Editing an antibody Fv against RimM

The target is the ribosome maturation factor RimM PRC barrel domain-containing protein from unclassified Lachnospiraceae.

Target sequence: MIGMHVFTEDGTEFGTLRDVLETGANDVYIIDTTDGKEVLVPAIKQCILNVDIEEQKMTIHLLEGLV

Starting Fv, with each chain numbered sequentially (H: heavy, L: light, target residues unprefixed): VH: QVQLPESGPRLVKPSETLSLTCSVSGESISSGRGLWTWIRQHPGKGLEWIGNIFFIGIANYSPSLKTRLTISIDTSKNQFYLRLNSATAADTAVYYCARDPLISKTFPDPYNYIDVWGQGTTVTVSS VL: DIVMTQSPLSLPVTPGEPASISCRSSQSLVSSYGNIKLDWYLQKPGQSPQLLIYLASNRASGVPDRFSGSGSGTYFTLKISRVEAEDVGVYYCMQDVSAPFTFGQGTKVEIK

Predicted structure:
Amino acid sequence: MIGMHVFTEDGTEFGTLRDVLETGANDVYIIDTTDGKEVLVPAIKQCILNVDIEEQKMTIHLLEGLV
Amino acid sequence: QVQLPESGPRLVKPSETLSLTCSVSGESISSGRGLWTWIRQHPGKGLEWIGNIFFIGIANYSPSLKTRLTISIDTSKNQFYLRLNSATAADTAVYYCARDPLISKTFPDPYNYIDVWGQGTTVTVSS
Amino acid sequence: DIVMTQSPLSLPVTPGEPASISCRSSQSLVSSYGNIKLDWYLQKPGQSPQLLIYLASNRASGVPDRFSGSGSGTYFTLKISRVEAEDVGVYYCMQDVSAPFTFGQGTKVEIK
């Protein structure tokens, strides 16, 4: 999963998955954004809409306040 | 340095709501770098994890408390909260707020742990 | 829920001697990424708990090297190579592989 291309649900490229933190409840995905920032996204169904292993793509919903 | 003082009423009557505030200083909750955690310690007993909350309001709860429990967060006040409805004598405990810093280190060693604890506040549920 | 069982529950020690505390879990603490999600905390008298060991064997910042952790799967050990007076308090193991996160009952270490 590390290195996946991350897109928002409208198809816009958001960034690349850098790392996964195992919290024991929900994981936290650390994403390096295309504009050089870091965003931490909880790995819950509300946020992670699709993971395509073959295409190495992840589609996310950015909850209000996350960015 | 990060500090996590707890505050709220020290005496709660049975069936009423136990409400506590953790005021975070030395770090901004809005940084996204924390899982903000409540843990309690019963008299003469060990520690019990209550739950945590991510800064955008995503919370995880202990199943044994989930039906009575709300954890919430206010990034503008740099505070997070514990609300436990229908209190009983079994809820008498020292309540701690705590931080998991969500530290990412170089792959493969990303990990998390509770590194900062508040001083604790004793809440007694009694008539 | 994963049950964490500590032994002994009370450990009187003489300063300068070694001490050992065990912790057993009802299920494996190895995460899907291969990490051993077992931590050790010390609660000194009148204080809040403080982290000693994370991921079974790593010392937290500022923790003396007389503390060491080890273990596999479901059985874990905390060792103090030479106990000092400041090491008294209650030691807790905790798992964070799966919520709800659970603690052992605690081991009270005191000077005899």

Every structure and binding outcome here is computed rather than measured.

The first design puts asparagine in place of H:Arg33, threonine in place of L:Ser32 and asparagine in place of L:Ser98. The arginine forms a salt bridge with Glu38, while the serines graze Glu22 and Gly24, respectively. Against the target, this variant is predicted to perform worse than the starting Fv, which remains the incumbent. No reliable pose emerges. Losing the charge pair is a plausible cause, though the edits cannot be separated.

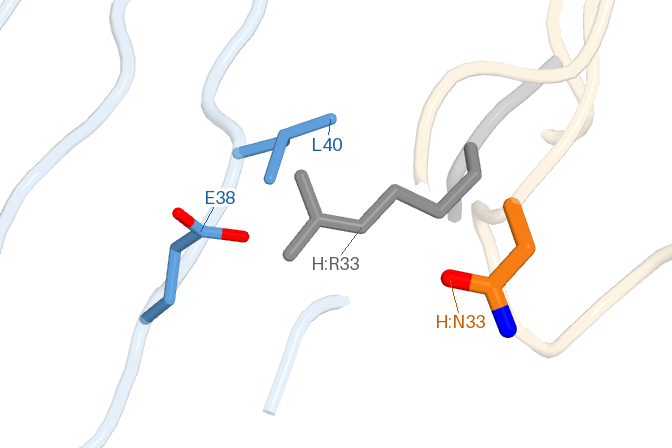
Asparagine in place of H:Arg33 near Glu38 and Leu40, with the old side chain gray, the new one orange and target residues blue. The close-ups each come from a single predicted structure, whose polar contacts are dashed; the description keeps to bonds found in a majority of the models.

Next come phenylalanine in place of H:Leu35, which rests on Thr23, and proline in place of H:Asp109, which has no stable target contact. Think of the pair as a predicted upgrade to binding; it becomes the incumbent. The ring reaches Asn26 and Val28 as well as Thr23, while H:Pro109 stays off the target. Nearby, H:Pro110 gains Ile30 and H:Asn112 gains Leu21, though H:Phe54 loses Leu40. Fuller packing may explain the gain, but so may a stiffer CDR-H3.

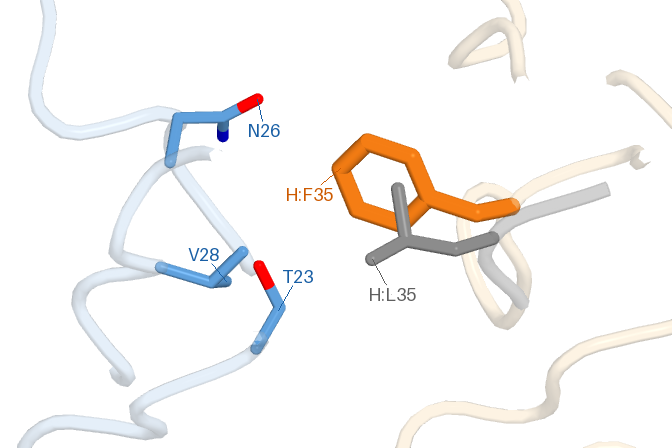
Phenylalanine in place of H:Leu35, with Thr23, Asn26 and Val28.

Aspartate in place of H:Asn112 changes a CDR-H3 residue lying against Leu21 and Thr23. The variant is expected to bind less strongly than the incumbent. The aspartate only skims Leu21, Glu22 and Thr23, and L:Tyr33 loses its backbone hydrogen bond to Glu22. Since size hardly changes, the likely problem is a negative charge beside a leucine and a glutamate.

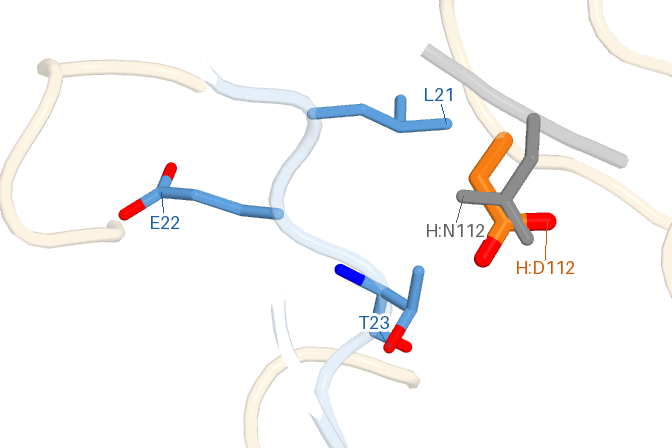
Aspartate in place of H:Asn112, with Leu21, Glu22 and Thr23.

Another design has aspartate in place of H:Asn60, which touches Ala25 and hydrogen-bonds to Asn26, and leucine in place of L:Val97, which brushes Gly24. In the model, these edits seem unfavorable to binding. H:Asp60 keeps Ala25 but loses the hydrogen bond, the leucine adds no contact, and neighboring packing on Thr23, Ala25 and Asn26 thins. This loop may prefer a neutral amide, which can donate a hydrogen bond as well as accept one.

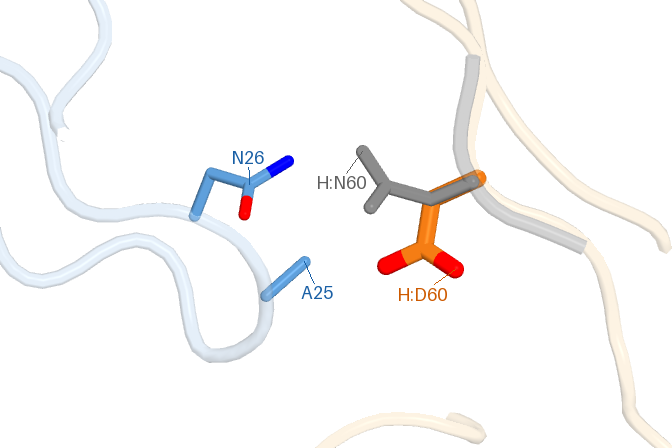
Aspartate in place of H:Asn60, with Ala25 and Asn26.

Now take leucine in place of H:Ile56, isoleucine in place of H:Thr106 and tryptophan in place of L:Phe101. H:Ile56 sits against Pro42, Leu63 and Leu66, the threonine grazes Arg18, and the phenylalanine covers Gly24. In silico, these edits should lower affinity. The leucine trades Pro42 for Gly65, H:Ile106 packs against Arg18, and the tryptophan trades Gly24 packing for a hydrogen bond to the Thr23 backbone. The new contacts perhaps fit less well than those they replace.

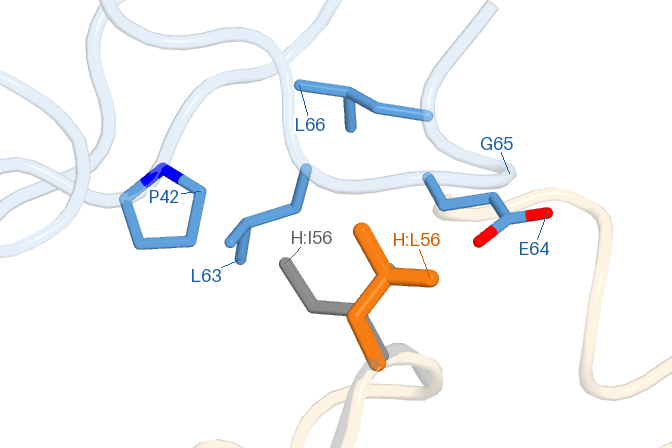
Leucine in place of H:Ile56, with Pro42 and Leu63 through Leu66.

Glutamate in place of L:Ser98 alters a CDR-L3 residue that only brushes Gly24. This variant is predicted to perform on par with the incumbent and is not kept. The glutamate makes the same glancing contact, suggesting a peripheral position where a charge matters little.

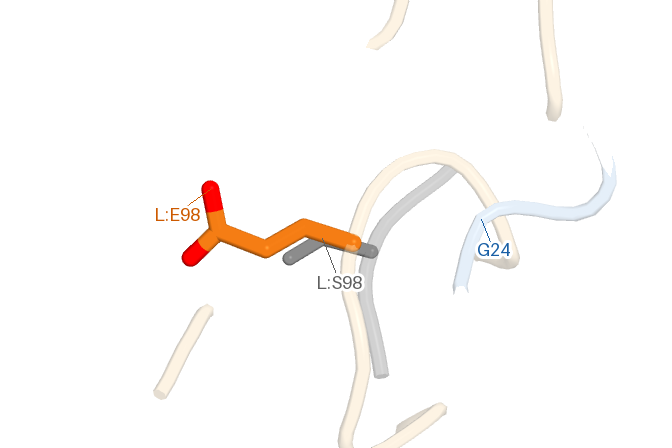
Glutamate in place of L:Ser98, with Gly24.

The next design uses serine in place of H:Asn60, the partner of Ala25 and Asn26, and arginine in place of L:Ala99, which touches Ala25 and makes a backbone-to-backbone hydrogen bond with Gly24. Think of this as a large predicted downgrade. The complex cannot be modelled with confidence. Serine may be too short to reach Asn26, and arginine may crowd a spot where the backbones meet.

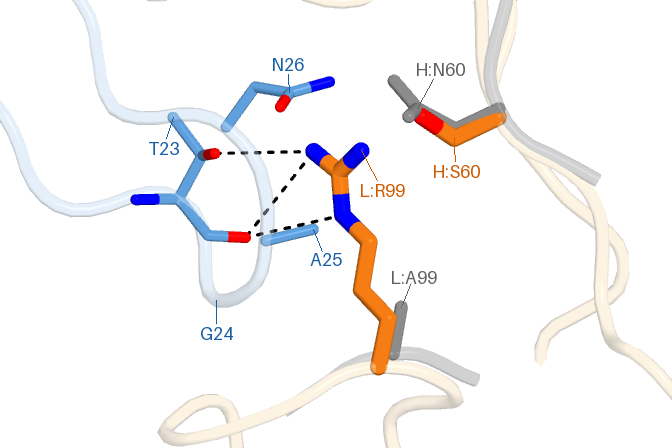
Arginine in place of L:Ala99 and serine in place of H:Asn60, with Thr23 through Asn26.

Consider isoleucine in place of H:Pro110, with alanine in place of both L:Lys37 and L:Phe101. The proline lies on Asp19, Leu21 and Ile30, the lysine hydrogen-bonds to the Glu22 backbone, and the phenylalanine covers Gly24. Predicted binding is far weaker than the incumbent's, with no dependable pose. The alanines can supply neither that hydrogen bond nor a ring, and losing proline could loosen CDR-H3, so several causes are possible.

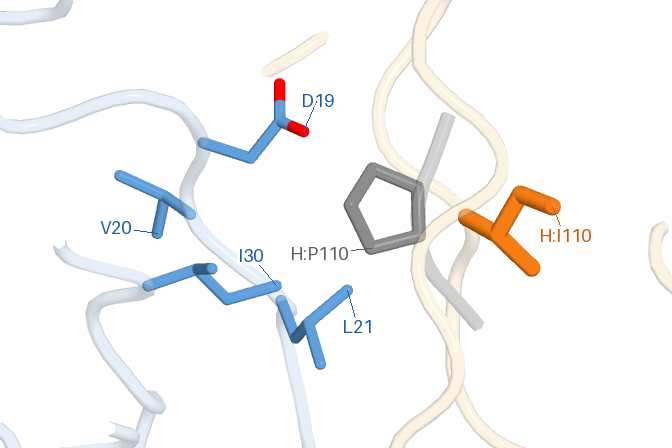
Isoleucine in place of H:Pro110, with Asp19, Val20, Leu21 and Ile30.

Then come histidine in place of H:Leu102, which nestles against Leu21, Val28 and Leu40, and tyrosine in place of L:Ser31, which hydrogen-bonds to Glu22. The pair seems highly unfavorable to predicted binding. There is no trustworthy structure to inspect, but a polar ring probably suits that hydrophobic patch poorly, and tyrosine may be too long to reproduce serine's bond.

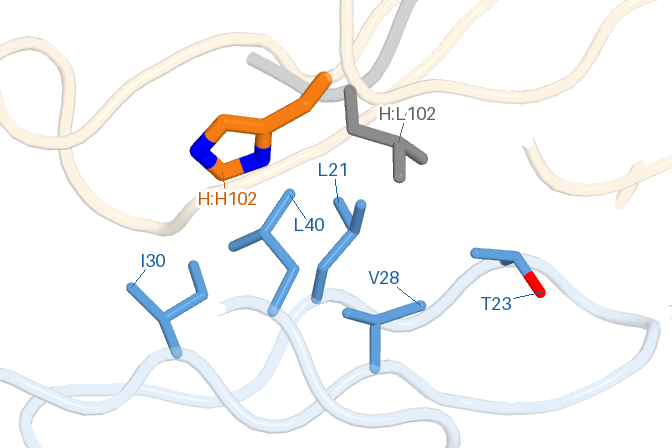
Histidine in place of H:Leu102, with Leu21, Thr23, Val28, Ile30 and Leu40.

Another design puts leucine in place of both H:Phe35, which spans Thr23, Asn26 and Val28, and H:Pro110, which contacts Asp19, Leu21 and Ile30. In silico, this should lower affinity sharply. H:Leu35 reaches only Thr23, H:Leu110 shifts onto Val20 and Leu21, and H:Ser104 switches its hydrogen bond from Glu38 to Asp19. CDR-H3 appears to settle differently, and either edit could contribute.

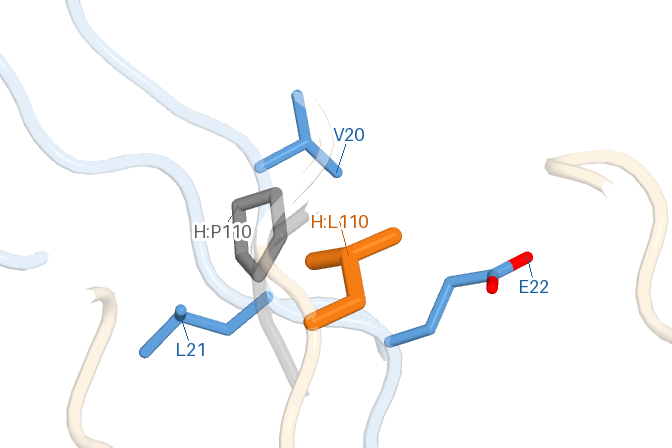
Leucine in place of H:Pro110, with Val20, Leu21 and Glu22 and the old binder overlaid on the new pose.

Next are valine in place of H:Phe54, leucine in place of H:Ile56 and tryptophan in place of H:Pro110. The first two share Pro42, H:Ile56 also meets Leu63 and Leu66, and the proline rests on Asp19, Leu21 and Ile30. This variant is predicted to perform far worse than the incumbent, and its placement is uncertain. Two packing sites change together, but the result fits the idea that proline's compact, rigid ring is hard to replace.

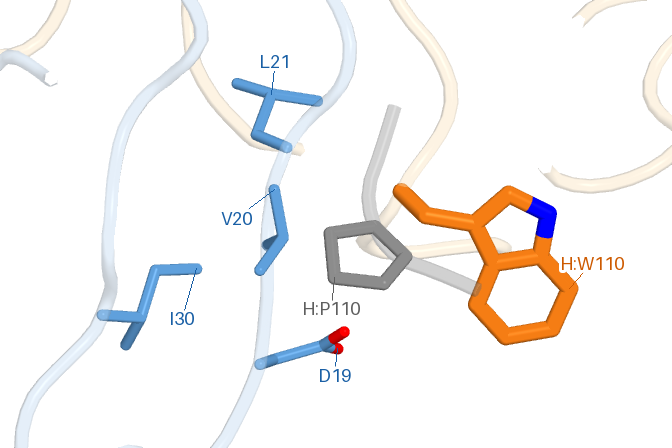
Tryptophan in place of H:Pro110, with Asp19, Val20, Leu21 and Ile30.

Arginine in place of L:Tyr33 changes a CDR-L1 residue that packs against Val20 and Glu22 and has a backbone hydrogen bond to Glu22. Think of it as a predicted upgrade, and the new incumbent. Arginine keeps both Glu22 interactions and adds a salt bridge to Asp19, while H:Pro110 picks up Val20. This edit stands alone, so it earns the credit, probably because positive charge complements this acidic strand.

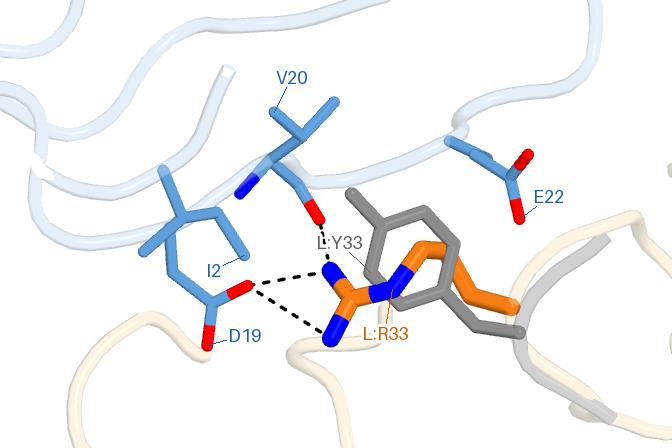
Arginine in place of L:Tyr33, with Ile2, Asp19, Val20 and Glu22.

The following design has histidine in place of H:Phe55, leucine in place of H:Ile58 and asparagine in place of H:Lys105. The phenylalanine lies on Gly65 and Leu66, the isoleucine on Ile44 and Leu63, and the lysine has no lasting contact. The variant is expected to bind more strongly and becomes the incumbent. H:Leu58 spans Asn26, Pro42 and Ile44, H:His55 only skims its old partners, and H:Asn105 stays clear. Leucine's different branching may fit better, but it is not tested alone, and H:Ile56 loses Leu63, so the contacts explain the gain only partly.

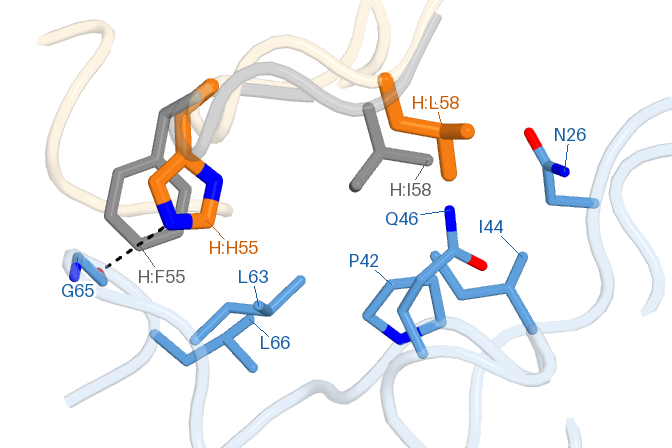
Leucine in place of H:Ile58 and histidine in place of H:Phe55, with Asn26, Pro42, Ile44, Leu63, Gly65 and Leu66.

Now take histidine in place of H:Phe54, leucine in place of H:Ile56 and proline in place of L:Ser31. Both heavy-chain residues contact Pro42, the isoleucine also meets Gly65 and Leu66, and the serine hydrogen-bonds to Glu22. In the model, the set seems strongly unfavorable. H:His54 and H:Leu56 keep Pro42, though Gly65 is lost. Proline cannot donate a hydrogen bond, and L:Ser32 and L:Arg33 lose their bonds to Glu22 too, making a disrupted CDR-L1 the likeliest explanation.

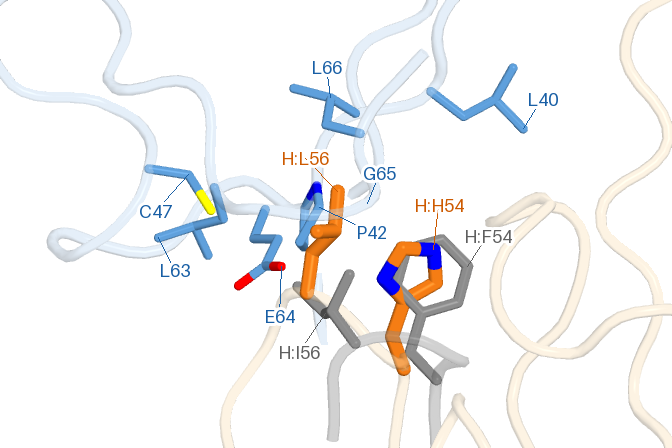
Leucine in place of H:Ile56 and histidine in place of H:Phe54, with Leu40, Pro42, Cys47 and Leu63 through Leu66.

Another design places lysine in place of L:Arg33, methionine in place of L:Lys37 and isoleucine in place of L:Phe101. These positions supply the Asp19 salt bridge, a hydrogen bond to the Glu22 backbone and the cover over Gly24, respectively. In silico, affinity should fall steeply. L:Lys33 preserves the bridge and adds a hydrogen bond to the Val20 backbone, but methionine merely packs against Glu22 and isoleucine loses steady contact. Those two edits are the stronger suspects, and new L:Asp96 contacts with Thr23 and Gly24 apparently do not compensate.

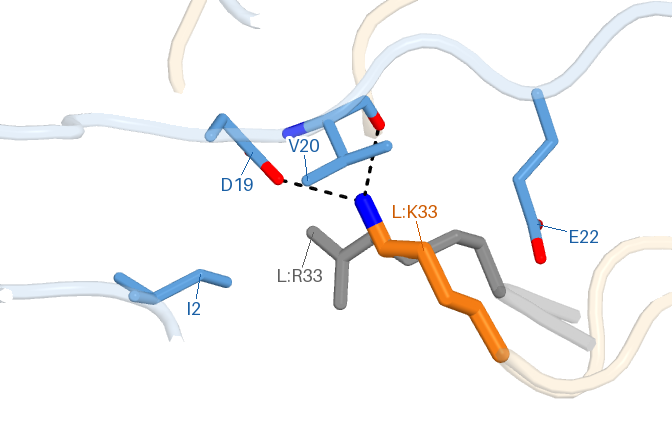
Lysine in place of L:Arg33, with Ile2, Asp19, Val20 and Glu22.

Then come threonine in place of H:Leu58, threonine in place of L:Ser98 and serine in place of L:Ala99. The leucine spans Asn26, Pro42 and Ile44, the serine grazes Gly24, and the alanine meets Gly24 and Ala25. This variant is predicted to perform worse than the incumbent. H:Thr58 retains only Ile44, L:Thr98 still grazes Gly24, and L:Ser99 keeps the backbone bond but loses Ala25. Reduced nonpolar packing is the probable cost.

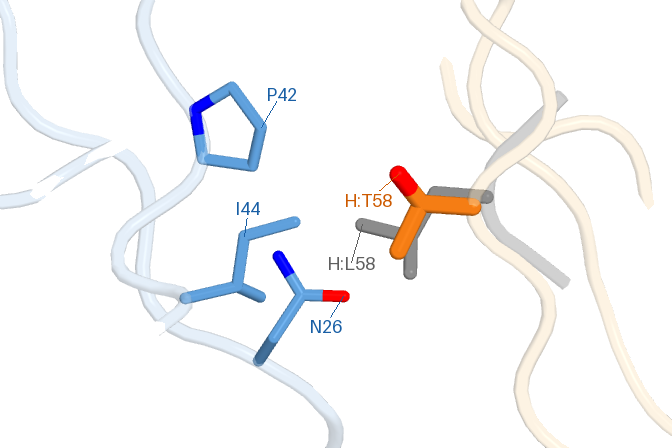
Threonine in place of H:Leu58, with Asn26, Pro42 and Ile44.

The best design overall carries H:Phe35, H:His55, H:Leu58, H:Asn105, H:Pro109 and L:Arg33. It is predicted to bind far better than the starting Fv, with a confidently modelled interface.

Final sequence: VH: QVQLPESGPRLVKPSETLSLTCSVSGESISSGRGFWTWIRQHPGKGLEWIGNIFHIGLANYSPSLKTRLTISIDTSKNQFYLRLNSATAADTAVYYCARDPLISNTFPPPYNYIDVWGQGTTVTVSS VL: DIVMTQSPLSLPVTPGEPASISCRSSQSLVSSRGNIKLDWYLQKPGQSPQLLIYLASNRASGVPDRFSGSGSGTYFTLKISRVEAEDVGVYYCMQDVSAPFTFGQGTKVEIK

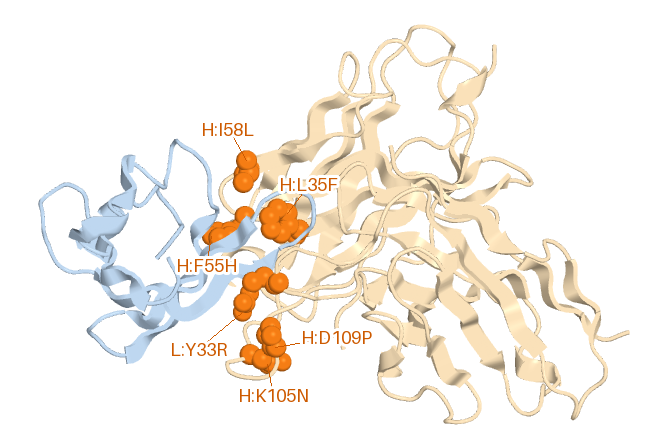
The whole final complex, with the target pale blue, the binder pale orange and side chains that differ from the start as orange spheres.

Along the target's acidic strand, the predictions favor positive charge and hydrogen-bond donors: L:Arg33 for Asp19, and L:Ser31, L:Ser32 and L:Lys37 around Glu22. H:Arg33 similarly pairs with Glu38. Keep H:Asn112 neutral, since aspartate there lowers predicted affinity by itself.

The hydrophobic surface formed by Leu21, Val28, Ile30 and Leu40 appears to want H:Leu102, a rigid H:Pro110 and an aromatic H:Phe35 at its edge. Around Pro42, Ile44 and Leu66, the predictions favor nonpolar H:Phe54, H:Ile56 and H:Leu58. The loop from Gly24 to Asn26 pairs best with a small L:Ala99, the ring of L:Phe101 and the amide of H:Asn60.

Avoid polar residues on the hydrophobic patches, bulk where the backbones meet, and edits that strip hydrogen bonds from Glu22. Most of these preferences are inferred from grouped edits, so the firmest predictions are the single-edit ones: arginine helps at L:33, aspartate hurts at H:112, and L:98 tolerates glutamate.